Engineer: The target is a pectate lyase-like protein from Actinomycetes, possibly a single domain of it. The site is a run of strands and loops, mostly near its N-terminus.

Target sequence: MGRLKVTLHHNLFDGVLQRLPRVRFGQVDVYNNHYRLGGDDFQYALGVGVQSAIYAQNNFFSLDASVDPADLLYDWGGTALTERGSWVRQGDGPARPVDVLAAYNATHDPDLAADAGWTPTLRRDPVLPAPLVPLLVGPLAGADRLPV

Starting minibinder, 74 residues: MPYLIVVKSPNVEAVVRPARGPDALSDDPDDVVLVVRRKGAPEPLVEISLRRGRLLLSPDGDVPVPLNLEVEDD

Modelled complex:
């Protein structure tokens, strides 16, 4: 039996309030995405649902000052995810690395375990350092081409 | 639809629906949910909220920048 695999990468998510993605069942690789998130109605980015196995790597989160990095995750009946290499820029502040899972676990119960139990096998594009993601994904959507 | 979605399994589909429903935050017709599910099953496996046009930025409106999403059933 196969396990559902979804790879979501090099996307700009701008102004979306939730489900980026929400996962129930399946192995979901989320890497090199630029999240531009804010507003009073913001809910969460990664929904950790029943039997989900999210592997999140090298994403960049551009957050309004009001969005706490601890609120980037939501527990929809899940137990674990892998999250590494994320960076955040909050408001007009400097970009910095962030441990999103640690931030979530510091303010939420029950804790989510730090290992989704798999590593991605379907990647066909280079993994960028997270600080480059807003340069290469977000600002280049209009006039400029993306480097390979 | 301007999204690039690669589905390599005959038993899985990716479809778009309005963001209406029990956990909807908006009734704006431009707010949509991309749903990955097994064919014939109503229960979604992966859901991605999108705003039609938000992944497509241009001076005149939308530039077709595909959603980079691959789906495989191994």
């Amino acid at each position: 039996m196969g396990r559902l695999k979804v790879t979501l990468h090099h996307n700009l998510f701008d102004g979306v309030l939730q489900r980026l993605p929400r996962v129930r069942f399946g192995q979901v690789d989320v890497y090199n995405n630029h999240y531009r998130l804010g507003g009073d109605d913001f809910q969460y980015a990664l929904g950790v649902g029943v039997q989900s196995a999210i592997y999140a790597q090298n994403n960049f989160f551009s957050l309004d000052a009001s969005v706490d990095p601890a609120d980037l995750l939501y527990d929809w009946g899940g137990t674990a995810l892998t999250e590494r290499g994320s960076w955040v820029r909050q408001g007009d502040g400097p970009a910095r690395p962030v441990d999103v899972l640690a931030a979530y676990n510091a303010t939420h119960d029950p804790d989510l375990a730090a290992d989704a139990g798999w590593t991605p096998t379907l990647r066909r594009d280079p993994v960028l350092p997270a600080p480059l993601v807003p340069l290469l994904v977000g600002p280049l959507a209009g006039a400029d081409r993306l480097p390979v | 639809m301007p999204y690039l979605i690669v589905v390599k399994s005959p038993n899985v589909e990716a479809v778009v629906r309005p963001a209406r429903g029990p956990d909807a935050l908006s009734d704006d017709p431009d707010d949509v949910v991309l749903v990955v599910r097994r064919k014939g099953a109503p229960e979604p496996l992966v859901e991605i909220s999108l705003r039609r046009g938000r992944l497509l930025l241009s001076p005149d409106g939308d530039v077709p920048v595909p959603l980079n999403l691959e789906v495989e059933d191994d």

How do they meet?

Analyst: Binder strands 3 and 4 form backbone hydrogen bonds with the target. Nonpolar side chains cover target L4, V6, L8, F13 and V23, while acidic ones meet target R19, R22 and R24. Every structure and effect on binding here comes from computation rather than measurement.

Engineer: Each step edits the incumbent, the best binder so far. What does L45→Y + R54→S + P66→D + D74→E do?

Analyst: The modelled interface holds about level. Binder Y45 reaches further, to target V6, V23 and V28, and E74 adds a hydrogen bond to target T121, but S54 gives up the salt bridge to target D14. Gains and losses may cancel, and the start remains the incumbent.

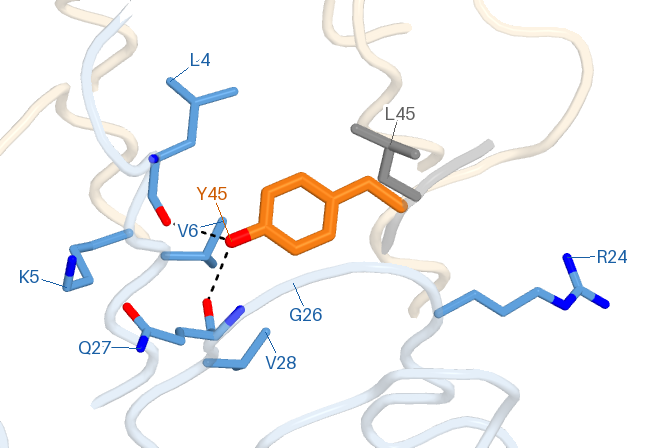
L45→Y near target L4, V6, R24 and V28, with the old side chain gray, the new one orange and target residues blue. Throughout, dashed lines are the polar contacts of just the one model drawn; some don't hold up in repeat predictions, and the text doesn't count them.

Engineer: And E72→D?

Analyst: Predicted binding is about the same, so the edit is not kept. The shorter acid retains the backbone bond to target K5 and contact with target L122, though binder D74 loses its backbone bond to target R3.

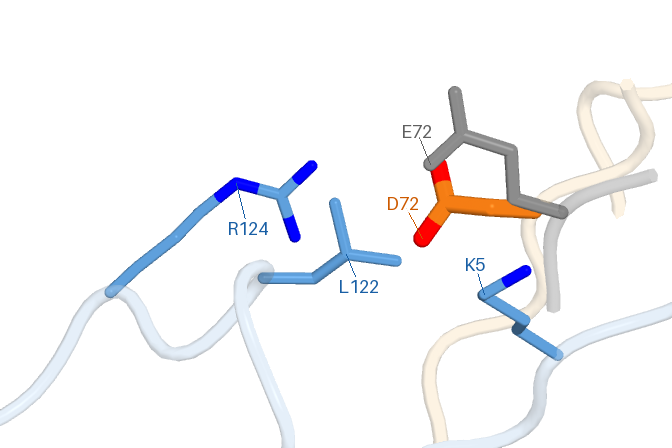
E72→D beside target K5, L122 and R124.

Engineer: What about E47→K + I48→K + E70→V + D73→E?

Analyst: It is predicted to bind far worse, and has no reliable placement. Binder E47 pairs with target R22 and R24 in the incumbent, and I48 rests against target L8 and P21. Lysines plausibly bring repulsion to the first spot and buried charge to the second, though neither edit is isolated.

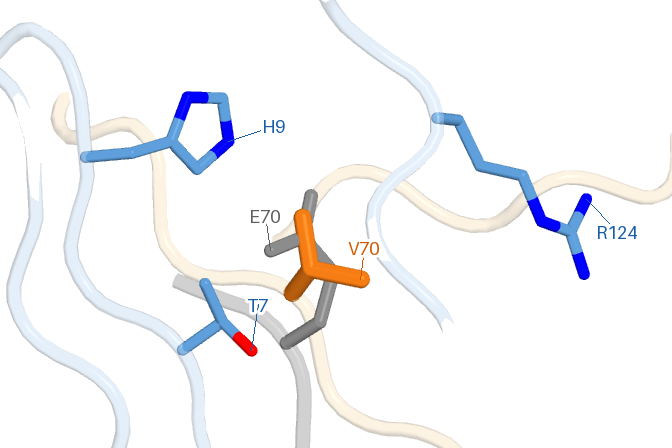
E70→V with target T7, H9 and R124.

Engineer: V46→D alone?

Analyst: That is predicted to destabilize the complex. The new contacts are uncertain, but the binder's valine lies against target V23, where a carboxylate would probably shed water without finding a compensating partner.

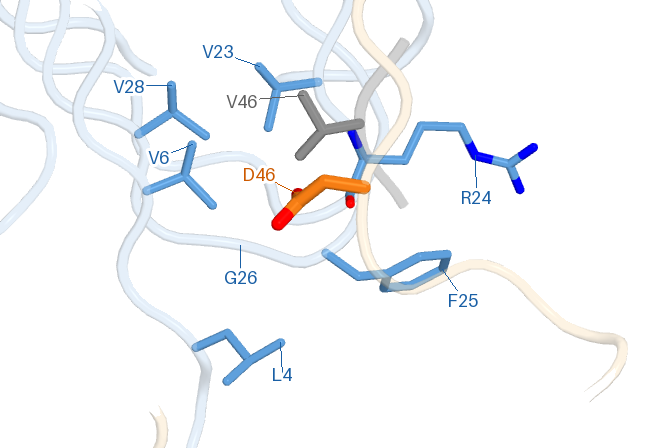
V46→D amid target V6, V23, F25 and V28.

Engineer: How does D23→Y + P44→W + E47→Y + R51→M fare?

Analyst: The modelled interface deteriorates, leaving no dependable arrangement. The binder loses acids that pair with target R19, R22 and R24, and a bulky tryptophan replaces the proline against target R24. Either change could contribute.

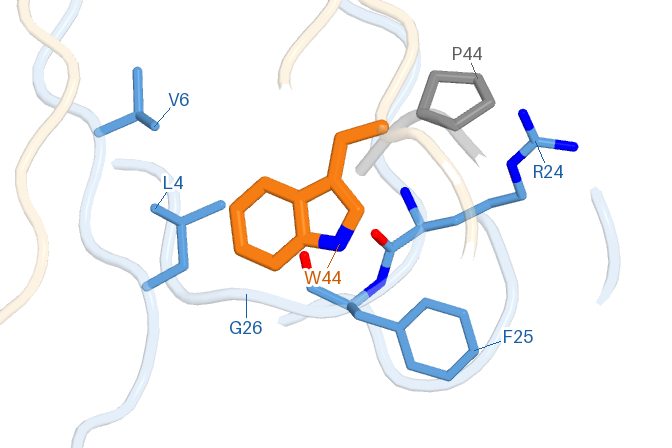
P44→W, overlaid on the earlier design's pose, near target L4, R24 and F25.

Engineer: And D23→W + P44→D + V46→Y + D73→S?

Analyst: This is predicted to destabilize the complex severely. With the geometry unresolved, I can only infer that tyrosine crowds the space beside target V23, or that removing the proline loosens the binder loop leading into strand 3.

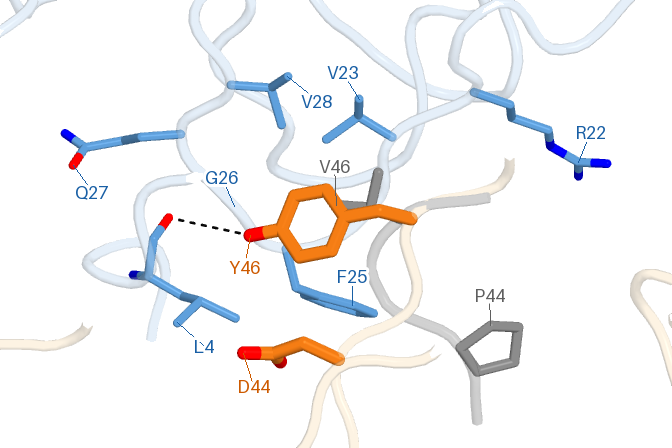
V46→Y + P44→D near target R22, V23 and F25.

Engineer: What comes of R38→Q + P44→V + S49→P + E72→D?

Analyst: It is predicted to bind worse, with no trustworthy pose. Binder S49 shares a backbone hydrogen bond with target R19. Proline lacks an amide hydrogen and fits strands poorly, so it may disrupt that pairing.

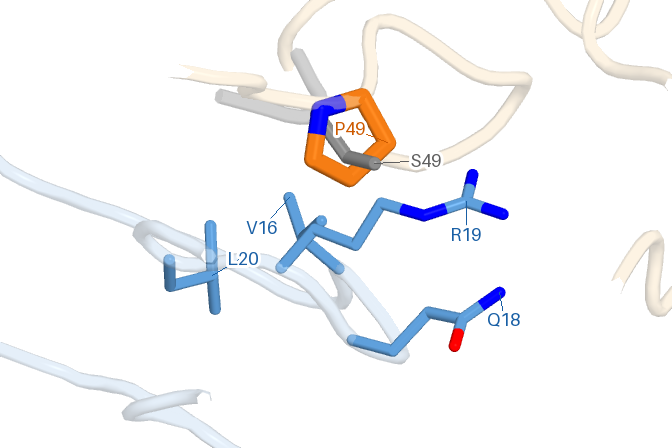
S49→P beside target V16, Q18, R19 and L20.

Engineer: D23→N + I48→P + L57→A + N68→S?

Analyst: The modelled interface deteriorates, and the binder's position is unclear. Proline may distort strand 3 where I48 meets target L8, while serine may be too short to replace binder N68 against target H9 and H10. The start is still the incumbent.

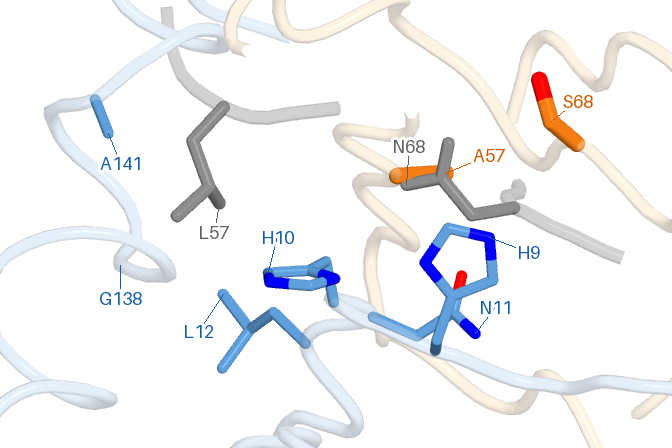
N68→S + L57→A with target H9, H10, N11 and L12.

Engineer: How about L45→I + S49→G + L57→S + P59→L?

Analyst: Predicted stability is essentially unchanged, and nothing carries forward. Binder I45 still touches target L4 and F25. G49 loses serine's side-chain hydrogen bonds but keeps the backbone bond to target R19, suggesting that the backbone matters more there.

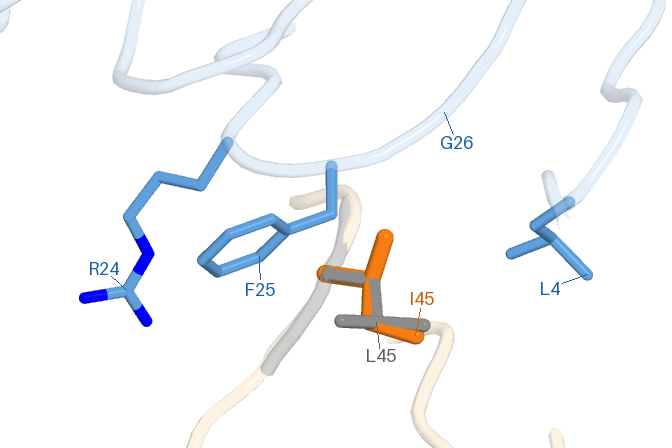
L45→I among target L4, R24, F25 and G26.

Engineer: What does E70→H do?

Analyst: The modelled interface improves, making this the incumbent. Binder H70 keeps the backbone bond to target T7 but loses glutamate's hydrogen bond to target H9. Elsewhere, binder L45 gains a backbone bond to target F25. That may help, but the local contacts do not explain the gain.

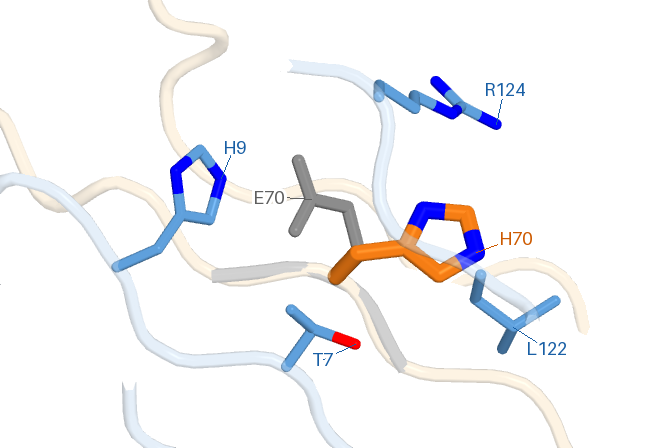
E70→H beside target T7, H9, L122 and R124.

Engineer: And D23→E + L45→F + E47→K + L69→G?

Analyst: It is predicted to bind far worse, and cannot be placed reliably. Lysine puts positive charge where binder E47 pairs with target R19 and R24, and glycine removes the side chain covering target L8. Both are plausible causes, though the larger ring at binder position 45 could also contribute.

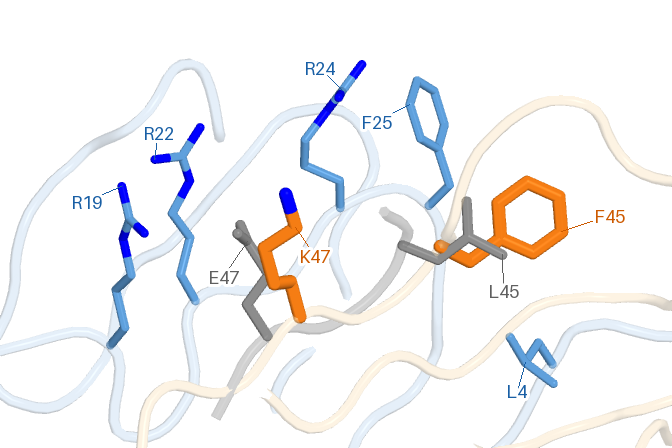
L45→F + E47→K near target L4, R19, R22, R24 and F25.

Engineer: D23→E by itself?

Analyst: The edit is predicted to destabilize the complex. Binder D23 only grazes target Q18 and R19 in this incumbent, whereas the longer glutamate makes a salt bridge with that arginine. This looks favorable, so the contacts leave the result unexplained.

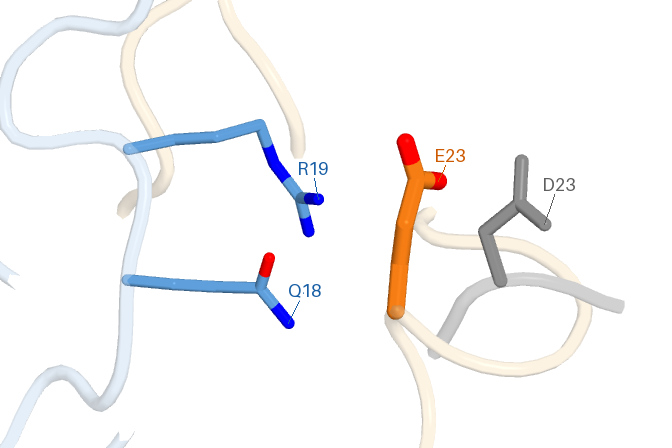
D23→E near target Q18 and R19, with the old binder overlaid on the new pose.

Engineer: What about D23→E + L25→P + S49→G + V71→I?

Analyst: This is predicted to bind better, and all four edits enter the incumbent. Binder E23 forms salt bridges with target R19 and R22, and P25 adds contact with target L17. G49 keeps only its backbone bond to target R19, while I71 touches target V6 as valine does. Proline may shape the loop helpfully, but no single edit can take the credit.

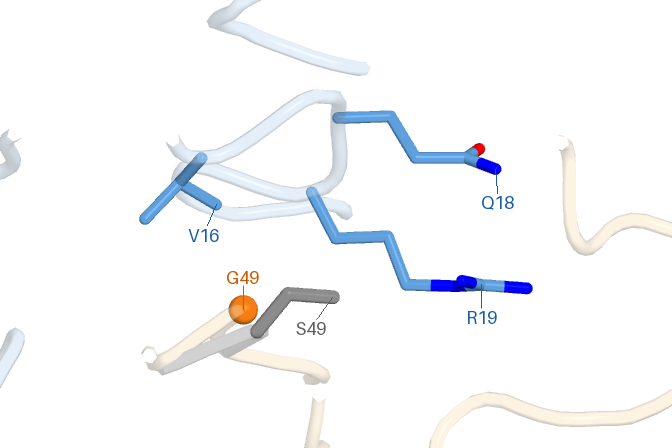
S49→G beside target V16, Q18 and R19.

Engineer: And L45→I on its own?

Analyst: The modelled interface deteriorates. Isoleucine still contacts target L4 and F25 but loses the backbone bond to F25, perhaps because it branches close to the main chain. The starting design lacks that bond, which could explain why the earlier combination tolerates this edit.

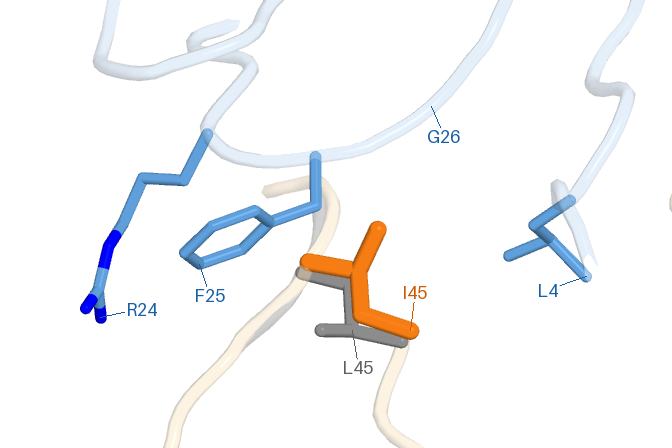
L45→I with target L4, R24, F25 and G26.

Engineer: What happens with E23→R?

Analyst: Predicted binding stays about level, so E23 remains. Arginine gives up the salt bridges to target R19 and R22 and merely brushes target Q18. Those bridges apparently contribute little, perhaps because water competes for them.

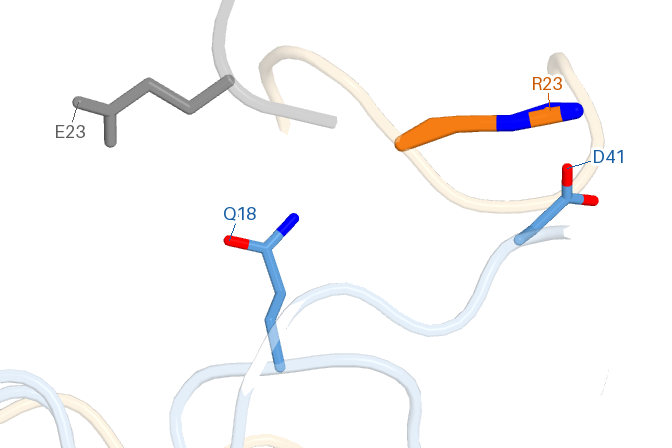
E23→R near target Q18 and D41, with the old binder overlaid on the new pose.

Engineer: M1→Q + I5→T + V36→I + R54→Q?

Analyst: Together they are predicted to stabilize the complex, and this becomes the incumbent. Binder I36 reaches target V6, where valine only skims target L4. Q54 hydrogen-bonds to the backbone of target L12, replacing an arginine that by now has no stable partner. Binder positions 1 and 5 make no lasting target contact, so the other edits are likelier contributors, though neither is isolated.

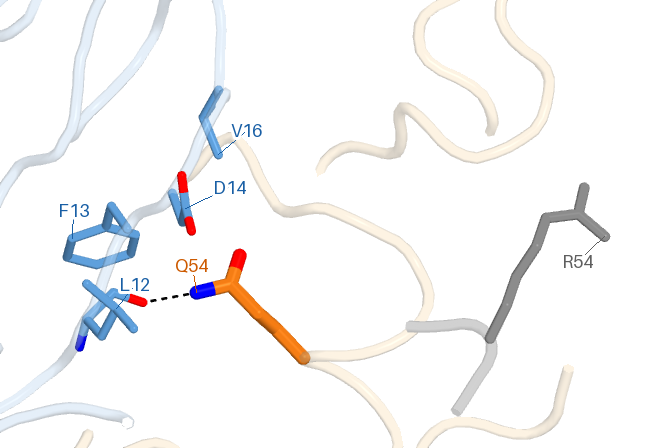
R54→Q near target L12, F13 and D14, with the old binder overlaid on the new pose.

Engineer: How does L45→I fare in this incumbent?

Analyst: It is predicted to bind worse here too. Both the backbone bond and the packing with target F25 disappear, and binder P44 and V46 lose touch with target R24 and V23. Leucine seems to seat this stretch better.

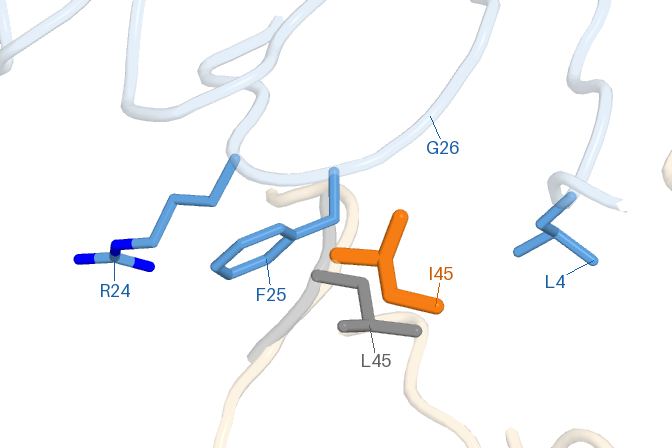
L45→I beside target L4, R24, F25 and G26.

Engineer: And K8→R?

Analyst: The modelled interface is effectively unchanged, and the incumbent stays. Neither side chain makes a persistent target contact from this binder loop, and the charge is conserved.

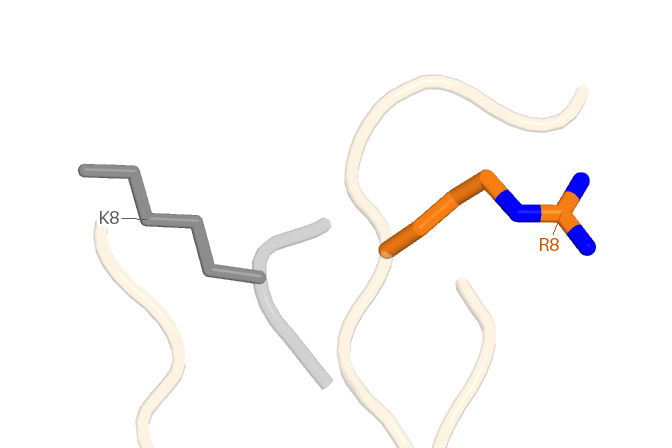
K8→R, with the old binder overlaid on the new pose and no target residue near enough to draw.

Engineer: What about V12→F + R38→I + L45→N + E47→Y?

Analyst: The modelled interface deteriorates sharply. Binder Y47 lies against target R19 and R22 but cannot make glutamate's salt bridges to target R19 and R24. Polar N45 loses the packing and backbone pairing with target F25, although its side chain bonds to that backbone. Binder F12 leaves target L4 as I38 reaches it. Lost charge pairing and nonpolar cover probably both matter.

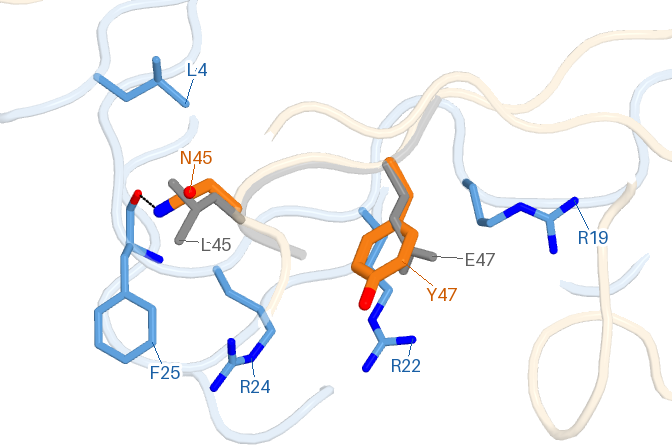
L45→N + E47→Y among target L4, R19, R22, R24 and F25.

Engineer: Which design comes out best, and what does this target want?

Analyst: The incumbent carries M1→Q + I5→T + D23→E + L25→P + V36→I + S49→G + R54→Q + E70→H + V71→I. It is predicted to bind far better than the start, with a confidently modelled interface.

Final sequence: QPYLTVVKSPNVEAVVRPARGPEAPSDDPDDVVLVIRRKGAPEPLVEIGLRRGQLLLSPDGDVPVPLNLHIEDD

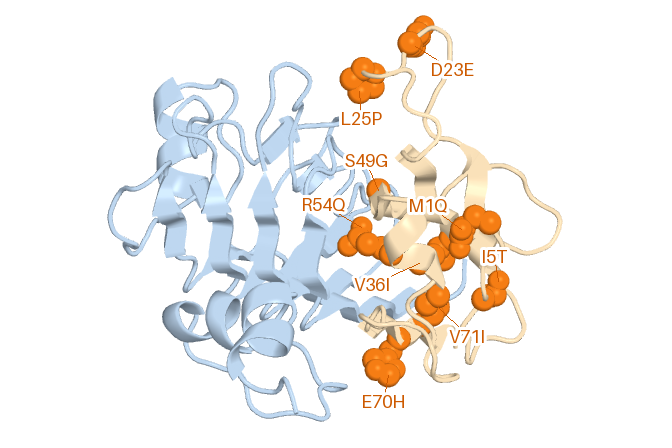
The final complex, with the target pale blue, the binder pale orange and side chains that differ from the start as orange spheres.

Analyst: The predictions favor preserving backbone pairing, with binder strand 3 along target R19 to F25, and strand 4 and its tail along target R3 to N11. Binder V46, I48, L50 and L69 supply nonpolar cover for target V23, L8 and F13. At binder position 45, leucine is preferred to isoleucine once the backbone bond to target F25 forms.

They also favor keeping binder E47 opposite the target's arginines and N68 against target H9 and H10, though that evidence comes from combined edits. Histidine at binder position 70 is the only isolated gain, while P25, I36 and Q54 belong to improving groups. Binder position 49 accepts serine or glycine.

The changes to avoid appear to be charge at binder positions 46 and 48, lysine or tyrosine at 47, proline within strand 3, and glycine at 69. An added salt bridge, as binder position 23 shows, does not by itself ensure better predicted binding.